# Side-chain swaps in a minibinder against a Sel1 repeat protein

The starting design was a 71-residue minibinder that laid its first and fourth helices against a mostly helical patch of a Sel1 repeat family protein from an unclassified Anderseniella. All structures and binding effects here, however believable, were computed rather than measured.

Target sequence: MTSVVIASLMAIPLTVATGGADRAQHPYFLQSATQTNKPVGISQRFKRAQEGDAASQLVVGMKYLELQNYDQALHWFEKSAAQGNVEAQMYLGDAYARGRGVSIDFVKAHMWLSLAAAKGGDEAKNRFQYLLSKMTPGQIAKAQRVADDCASRK

Starting binder: MSARERMAEVLEELLELYRAGDEEEFRRIAKEHGVYEFLESEGFRFPPDYDPAADAPPSEILNLLLDALLS

Modelled complex:
Amino acid sequence: MTSVVIASLMAIPLTVATGGADRAQHPYFLQSATQTNKPVGISQRFKRAQEGDAASQLVVGMKYLELQNYDQALHWFEKSAAQGNVEAQMYLGDAYARGRGVSIDFVKAHMWLSLAAAKGGDEAKNRFQYLLSKMTPGQIAKAQRVADDCASRK
Amino acid sequence: MSARERMAEVLEELLELYRAGDEEEFRRIAKEHGVYEFLESEGFRFPPDYDPAADAPPSEILNLLLDALLS
Repeated sequence: MTSVVIASLMAIPLTVATGGADRAQHPYFLQSATQTNKPVGISQRFKRAQEGDAASQLVVGMKYLELQNYDQALHWFEKSAAQGNVEAQMYLGDAYARGRGVSIDFVKAHMWLSLAAAKGGDEAKNRFQYLLSKMTPGQIAKAQRVADDCASRK
Repeated sequence: MSARERMAEVLEELLELYRAGDEEEFRRIAKEHGVYEFLESEGFRFPPDYDPAADAPPSEILNLLLDALLS
């Protein structure tokens, strides 16, 4: 079971960060001219994750997940998912659906997977449909009410 | 290249060996690059009579190294 999941994760293509355009004008970039525009190294990816880069945070979370360190994996996935990273949202949704590193919570699983499915490709949509197939109508209704309440409180 | 940058590169190599299940090569590469010394320098302490090079599973070493690089 876990080996199949790991193989799927290892086949996931590199995610291109979409942020940073507004950061191109930041004085920090001008002041760091002595650091050349070299490709991002592994150490720089760890620094970017600490600085809030969602794609880097996903990669860190995936490394902890591979090592079965679910607490740390979820910590980093939460940071990435809160920024809209679809893959991190899928991992959080799955974690809540299965109780990995957190207690089972179908409402939170529904919330994260529905966000991922709205923006993601076929895998995100398939995971959301699978979750729905495991929920009772009452659980789905509760998840919908929680989502409506969160949207109205925005 | 700084020691932390070097250990980040070593972490990636060790992860590949871990995935391949090649524990013997994992331990050789970890020893060659001073991973255990790096972990001790970052404040990790192993019990007396515990030799991480011989006794620690690769996953434990990888978790410690990842924690150290992200601290």

From helix 1, the binder's Ala8 and Leu11 rested on the target's Phe46, while its Glu12 and Arg19 formed salt bridges with the target's Lys63 and Glu66. From helix 4, Leu66, Leu69 and Leu70 also gathered around that Phe46, and the binder's Tyr18, Leu62 and Asn63 lay against the target's Leu67. Each mutant was built on the running best, initially this design, and compared with it.

## E12Q

The binder's Glu12 lay against the target's Ile42 and paired with its Lys63. Changing it to glutamine gave a mutant that ranked far worse, with no reliable bound pose. Glutamine keeps the size of glutamate but lacks its charge, so the salt bridge probably mattered.

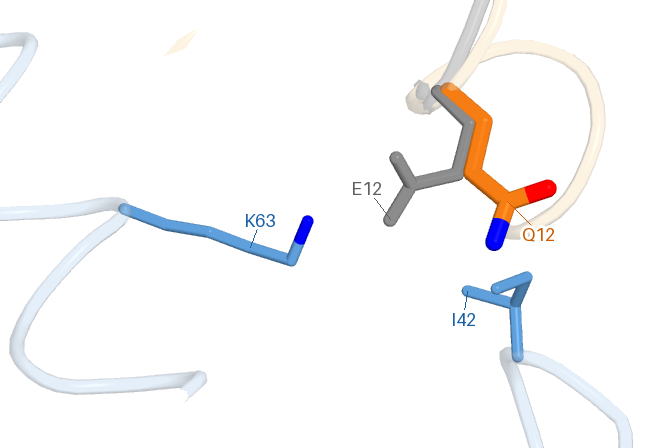
E12Q overlaid near the target's Ile42 and Lys63, with the old side chain gray, the new one orange and target residues blue. Only one of the repeated predictions is pictured each time, with dashes for its possible hydrogen bonds; only those that persist from model to model count as bonds in the text.

## L11F and L70R

The binder's Leu11 touched the target's Phe46, and its Leu70 nestled among the target's Phe46, Val60, Tyr64 and Trp76. With both swapped, the mutant scored far below the running best and could not be placed confidently. Burying arginine's charge in a hydrophobic pocket was a likely cost, although neither swap was tested alone.

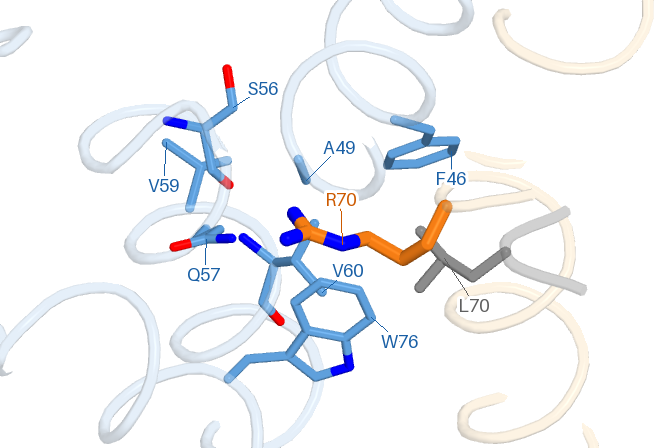
L70R overlaid near target residues including Phe46, Val60 and Trp76.

## D67S and S71A

The binder's Asp67 hydrogen-bonded to the target's Tyr64, and its Ser71 grazed the target's Gln50. This mutant ranked about level, and the running best was retained. Ser67 kept the bond to Tyr64 and added a backbone one, while Ala71 bonded to Gln50 through its backbone. The pose shifted, however, parting the binder's Ala8 and Leu15 from the target's Phe46 and Lys63, so gains and losses may have cancelled.

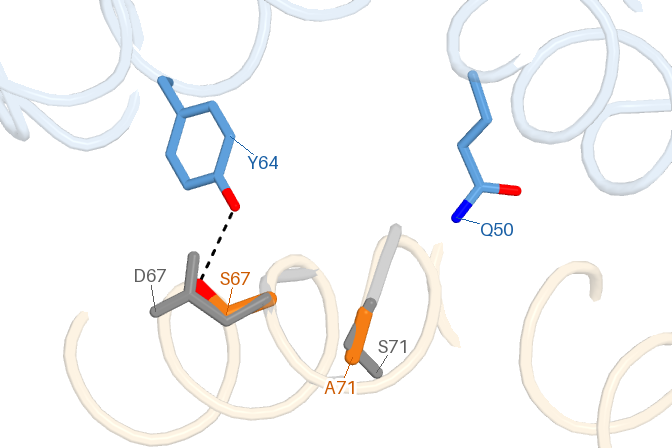
D67S and S71A with the target's Gln50 and Tyr64.

## A8V and L11M

The binder's Ala8 sat against the target's Ser43 and Phe46, with Leu11 sharing that aromatic ring. The double mutant was predicted to bind much more weakly. Met11 still met Phe46 and Val8 additionally reached the target's Ile42, but the pose moved. Valine's branching, which suits helices poorly, or methionine's flexibility could have contributed.

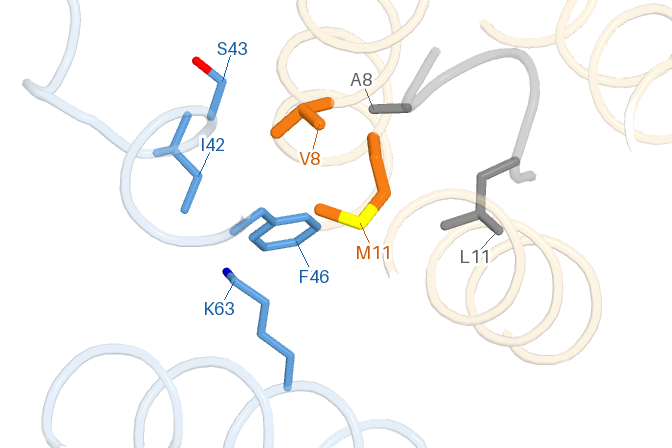
A8V and L11M with the target's Ile42, Ser43, Phe46 and Lys63.

## Y18E and L70F

The binder's Tyr18 covered the target's Leu67, and its Leu70 occupied the pocket beside the target's Trp76. Swapping both produced a far worse ranking and left the pose uncertain. Glutamate is a poor partner for leucine, and a rigid phenyl ring may not have fitted the pocket.

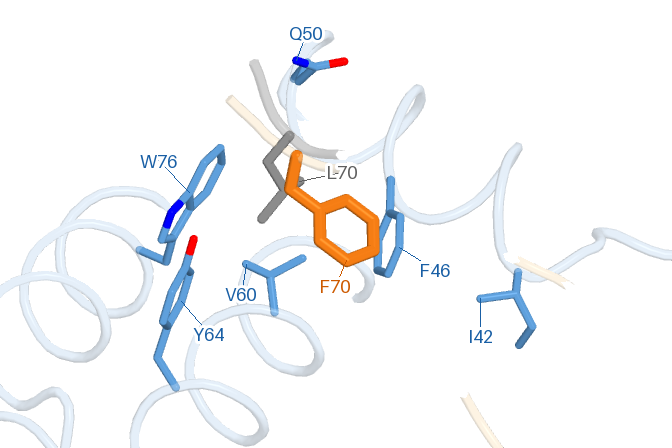
L70F overlaid near the target's Phe46, Val60, Tyr64 and Trp76.

## E12W

Here tryptophan replaced the binder's Glu12, neighbor of the target's Ile42 and Lys63. The mutant scored far below the running best, again without a dependable pose. Since a similar-sized neutral residue and a large aromatic one had both fared badly, negative charge seemed to be what this position needed.

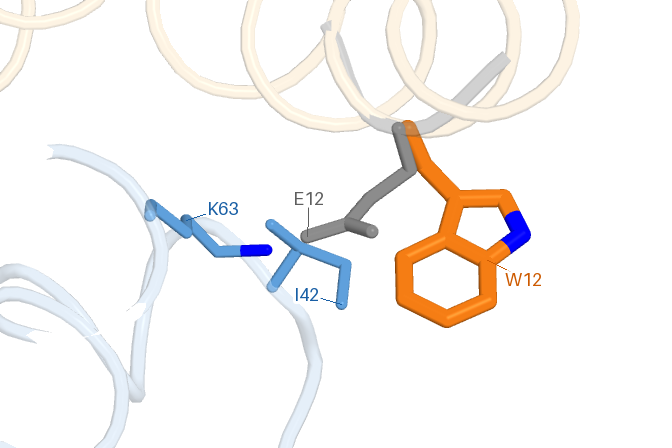
E12W overlaid near the target's Ile42 and Lys63.

## L15D and N63V

The binder's Leu15 leaned on the target's Lys63, while its Asn63 touched the target's Leu67 and hydrogen-bonded to Asn69. This mutant was expected to be a much weaker binder. In a shifted pose, Asp15 paired with Lys63 but sat near the target's negative Glu66, and the binder's Glu12 lost its bridge. Val63 kept contact without the hydrogen bond. The new salt bridge apparently did not repay these costs.

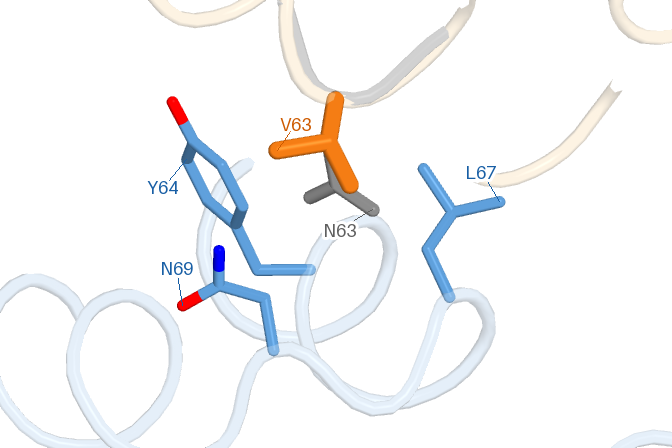
N63V with the target's Tyr64, Leu67 and Asn69.

## D67T

The binder's Asp67, hydrogen-bonded to the target's Tyr64, became threonine. The mutant ranked better and became the running best. Thr67 kept that bond and added a backbone one, as the pose shifted and the binder's Leu15 left the target's Lys63. Serine had made the same bonds without a gain, though alongside S71A, so the bonds alone may not explain threonine's advantage.

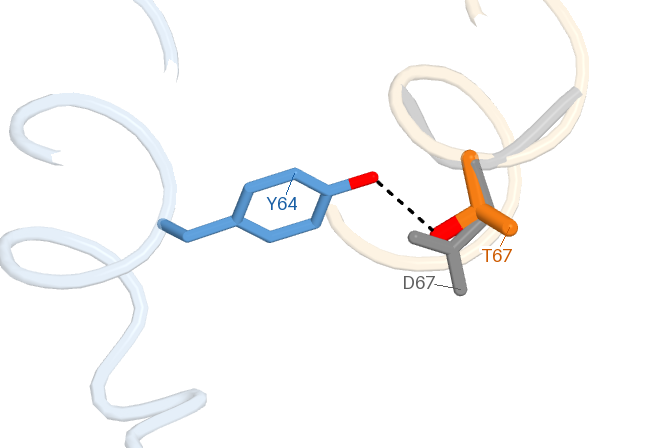
D67T with the target's Tyr64.

## A8I and R19S

In the new running best, Ala8 touched the target's Ser43, and Arg19 paired with the target's Glu66 while lying near its positive Lys63. The mutant carrying both swaps scored far lower. Ile8 stayed on Ser43, but Ser19 only brushed Glu66. The binder's Glu12 also lost its bridge and its Glu5 came away from Ser43. Losing both salt bridges plausibly accounted for much of the drop.

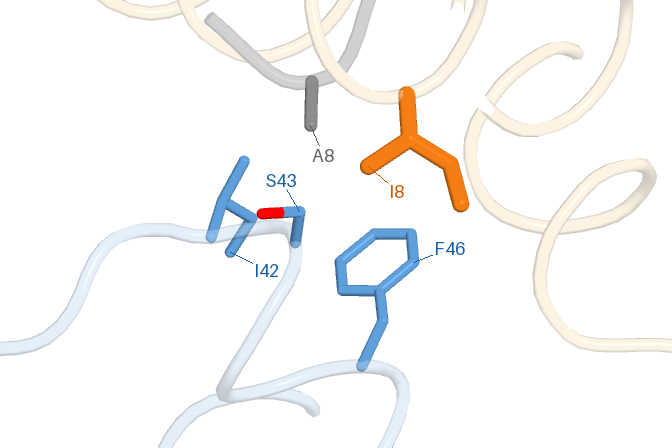
A8I with the target's Ile42, Ser43 and Phe46.

## E16D and R19Q

The binder's Glu16 had no lasting target contact, whereas its Arg19 bridged to the target's Glu66. Much weaker binding was predicted for this mutant. Gln19 still touched Glu66 and hydrogen-bonded to it, suggesting that a neutral bond could not replace the charge pair. Asp16 stayed clear of the target but might have destabilized the helix.

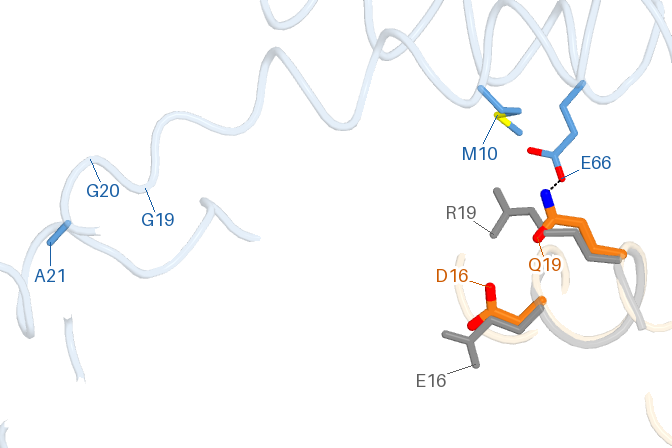
R19Q and E16D with target residues including Glu66.

## A8Y

Tyrosine replaced the binder's small Ala8, which rested on the target's Ser43. The mutant ranked worse. Tyr8 also reached the target's Ile42 and Phe46, but the pose shifted, breaking the binder's Glu5 contact and Glu12 salt bridge. The added bulk probably pushed helix 1 out of place.

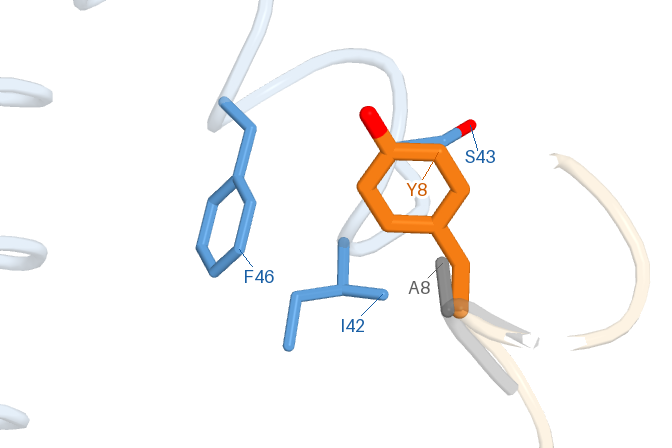
A8Y with the target's Ile42, Ser43 and Phe46.

## L11Y and Y18F

The binder's Leu11 and Tyr18 lay on the target's Phe46 and Leu67, respectively. Together, the swaps were expected to make a weaker binder. Both new rings kept the same partners, so the contacts did not explain the decline.

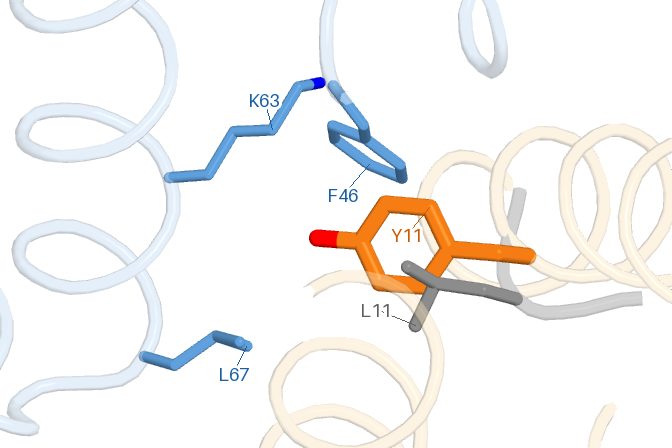
L11Y with the target's Phe46, Lys63 and Leu67.

## E16V and L69F

The binder's Glu16 had no regular partner on the target, and its Leu69 pressed against the target's Phe46. This mutant scored well below the running best, a large drop. Val16 remained off the interface, while Phe69 kept Phe46 and made a backbone hydrogen bond to the target's Gln50. Other contacts appeared too, but the binder's Glu12 bridge and Glu5 contact vanished. The larger ring may have disturbed the packing, or valine the helix.

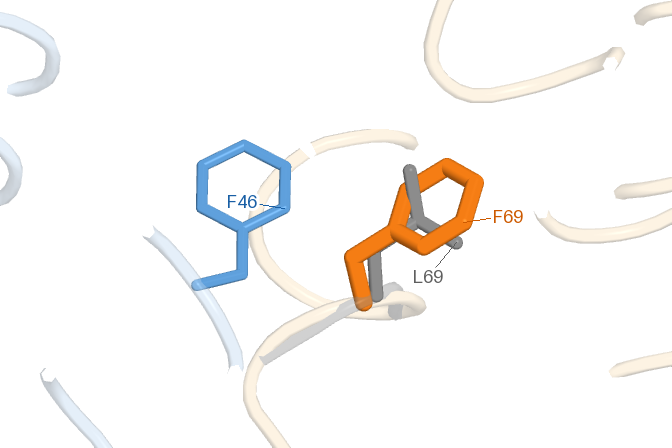
L69F with the target's Phe46.

## R4K and S59R

The binder's Arg4 made no sustained target contact, and its Ser59 just skimmed the target's Leu67. The mutant was predicted to bind more tightly and became the running best, adding both swaps to D67T. Lys4 stayed off the interface, while Arg59 lay across the target's Leu67 and Gln68. Arginine's long reach offered a plausible explanation, though its effect was not separated from that of R4K.

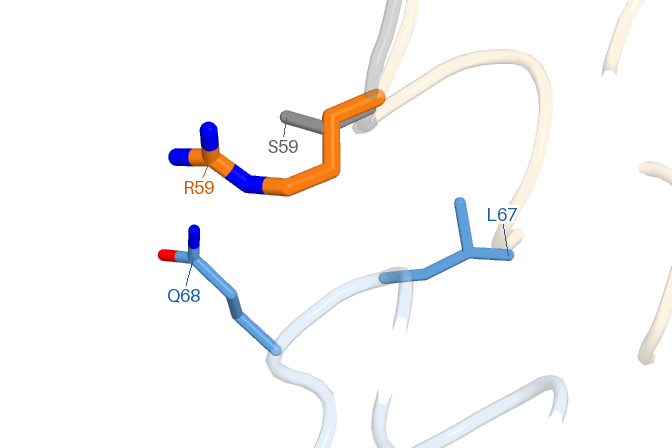
S59R with the target's Leu67 and Gln68.

## L66W and L70M

The binder's Leu66 sat among the target's Phe46, Lys63 and Tyr64, next to Leu70 in its pocket. Replacing both gave a mutant that ranked far worse and had no trustworthy pose. Tryptophan may have been too large, or methionine a poorer fit than branched leucine.

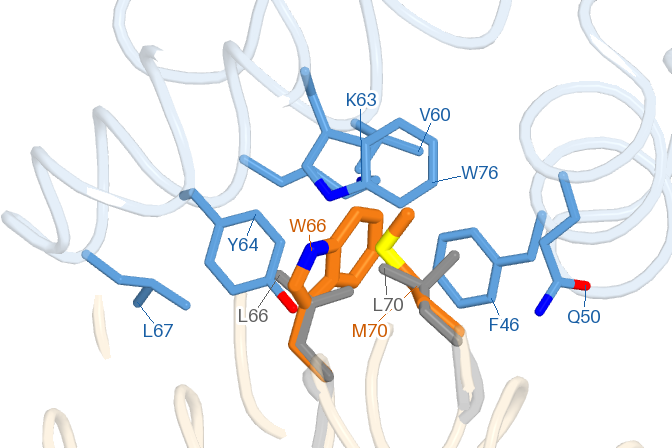
L66W and L70M overlaid near target residues including Phe46, Tyr64 and Trp76.

## L11F and N63S

The binder's Leu11 touched the target's Phe46, and its Asn63 touched and hydrogen-bonded to the target's Leu67 and Asn69. The mutant scored about the same and was not carried forward. Phe11 additionally reached the target's Lys63 and the binder's Ser71 gained a backbone bond to the target's Gln50, perhaps offsetting the bonds that Ser63 lost. Phenylalanine's acceptance here cast more suspicion on L70R in the earlier pairing.

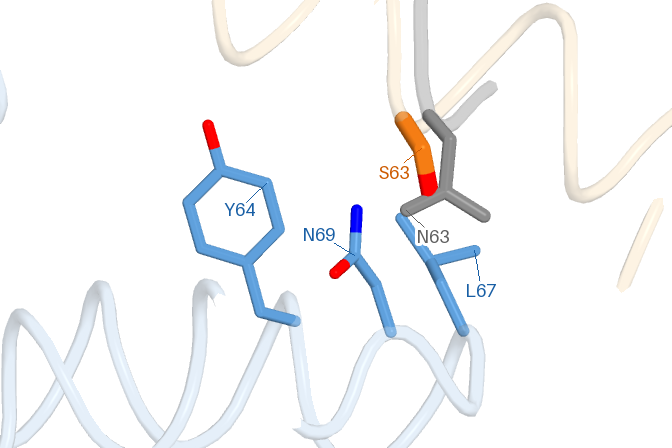
N63S with the target's Tyr64, Leu67 and Asn69.

## The resulting design

The overall best carried R4K, S59R and D67T. It ranked far better than the start, with a confidently predicted interface.

Final binder: MSAKERMAEVLEELLELYRAGDEEEFRRIAKEHGVYEFLESEGFRFPPDYDPAADAPPREILNLLLTALLS

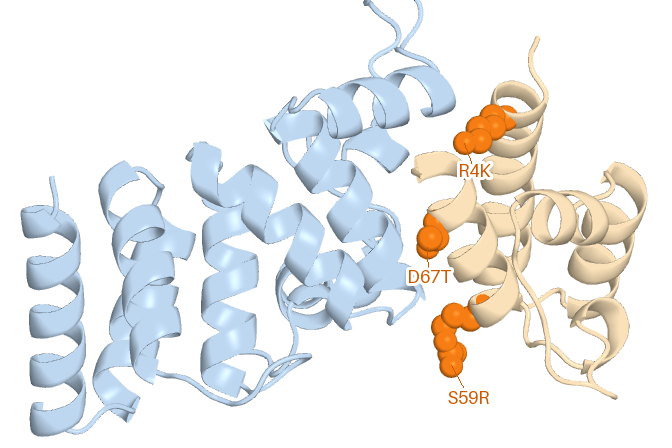
The final complex, with the target pale blue, the binder pale orange and the changed side chains as orange spheres.

## What this target wants

The predictions favored a hydrophobic center flanked by complementary charges. The binder's Leu11, Leu66, Leu69 and Leu70 surrounded the target's Phe46. Every mutant altering one of the last three fell sharply, although each carried two swaps, while position 11 accepted phenylalanine in one pairing. The binder's Glu12 was favored opposite the target's Lys63, with the best support from single swaps, and its Arg19 opposite the target's Glu66.

Elsewhere on the binder, the predictions favored a small Ala8, a hydrogen-bonding Thr67 beside the target's Tyr64, and Tyr18, Leu62, Asn63 and probably the long Arg59 around the target's Leu67. They argued against neutralizing either salt bridge, putting charge into the Leu70 pocket, or adding bulk that gained contacts at the expense of the Glu12 bridge.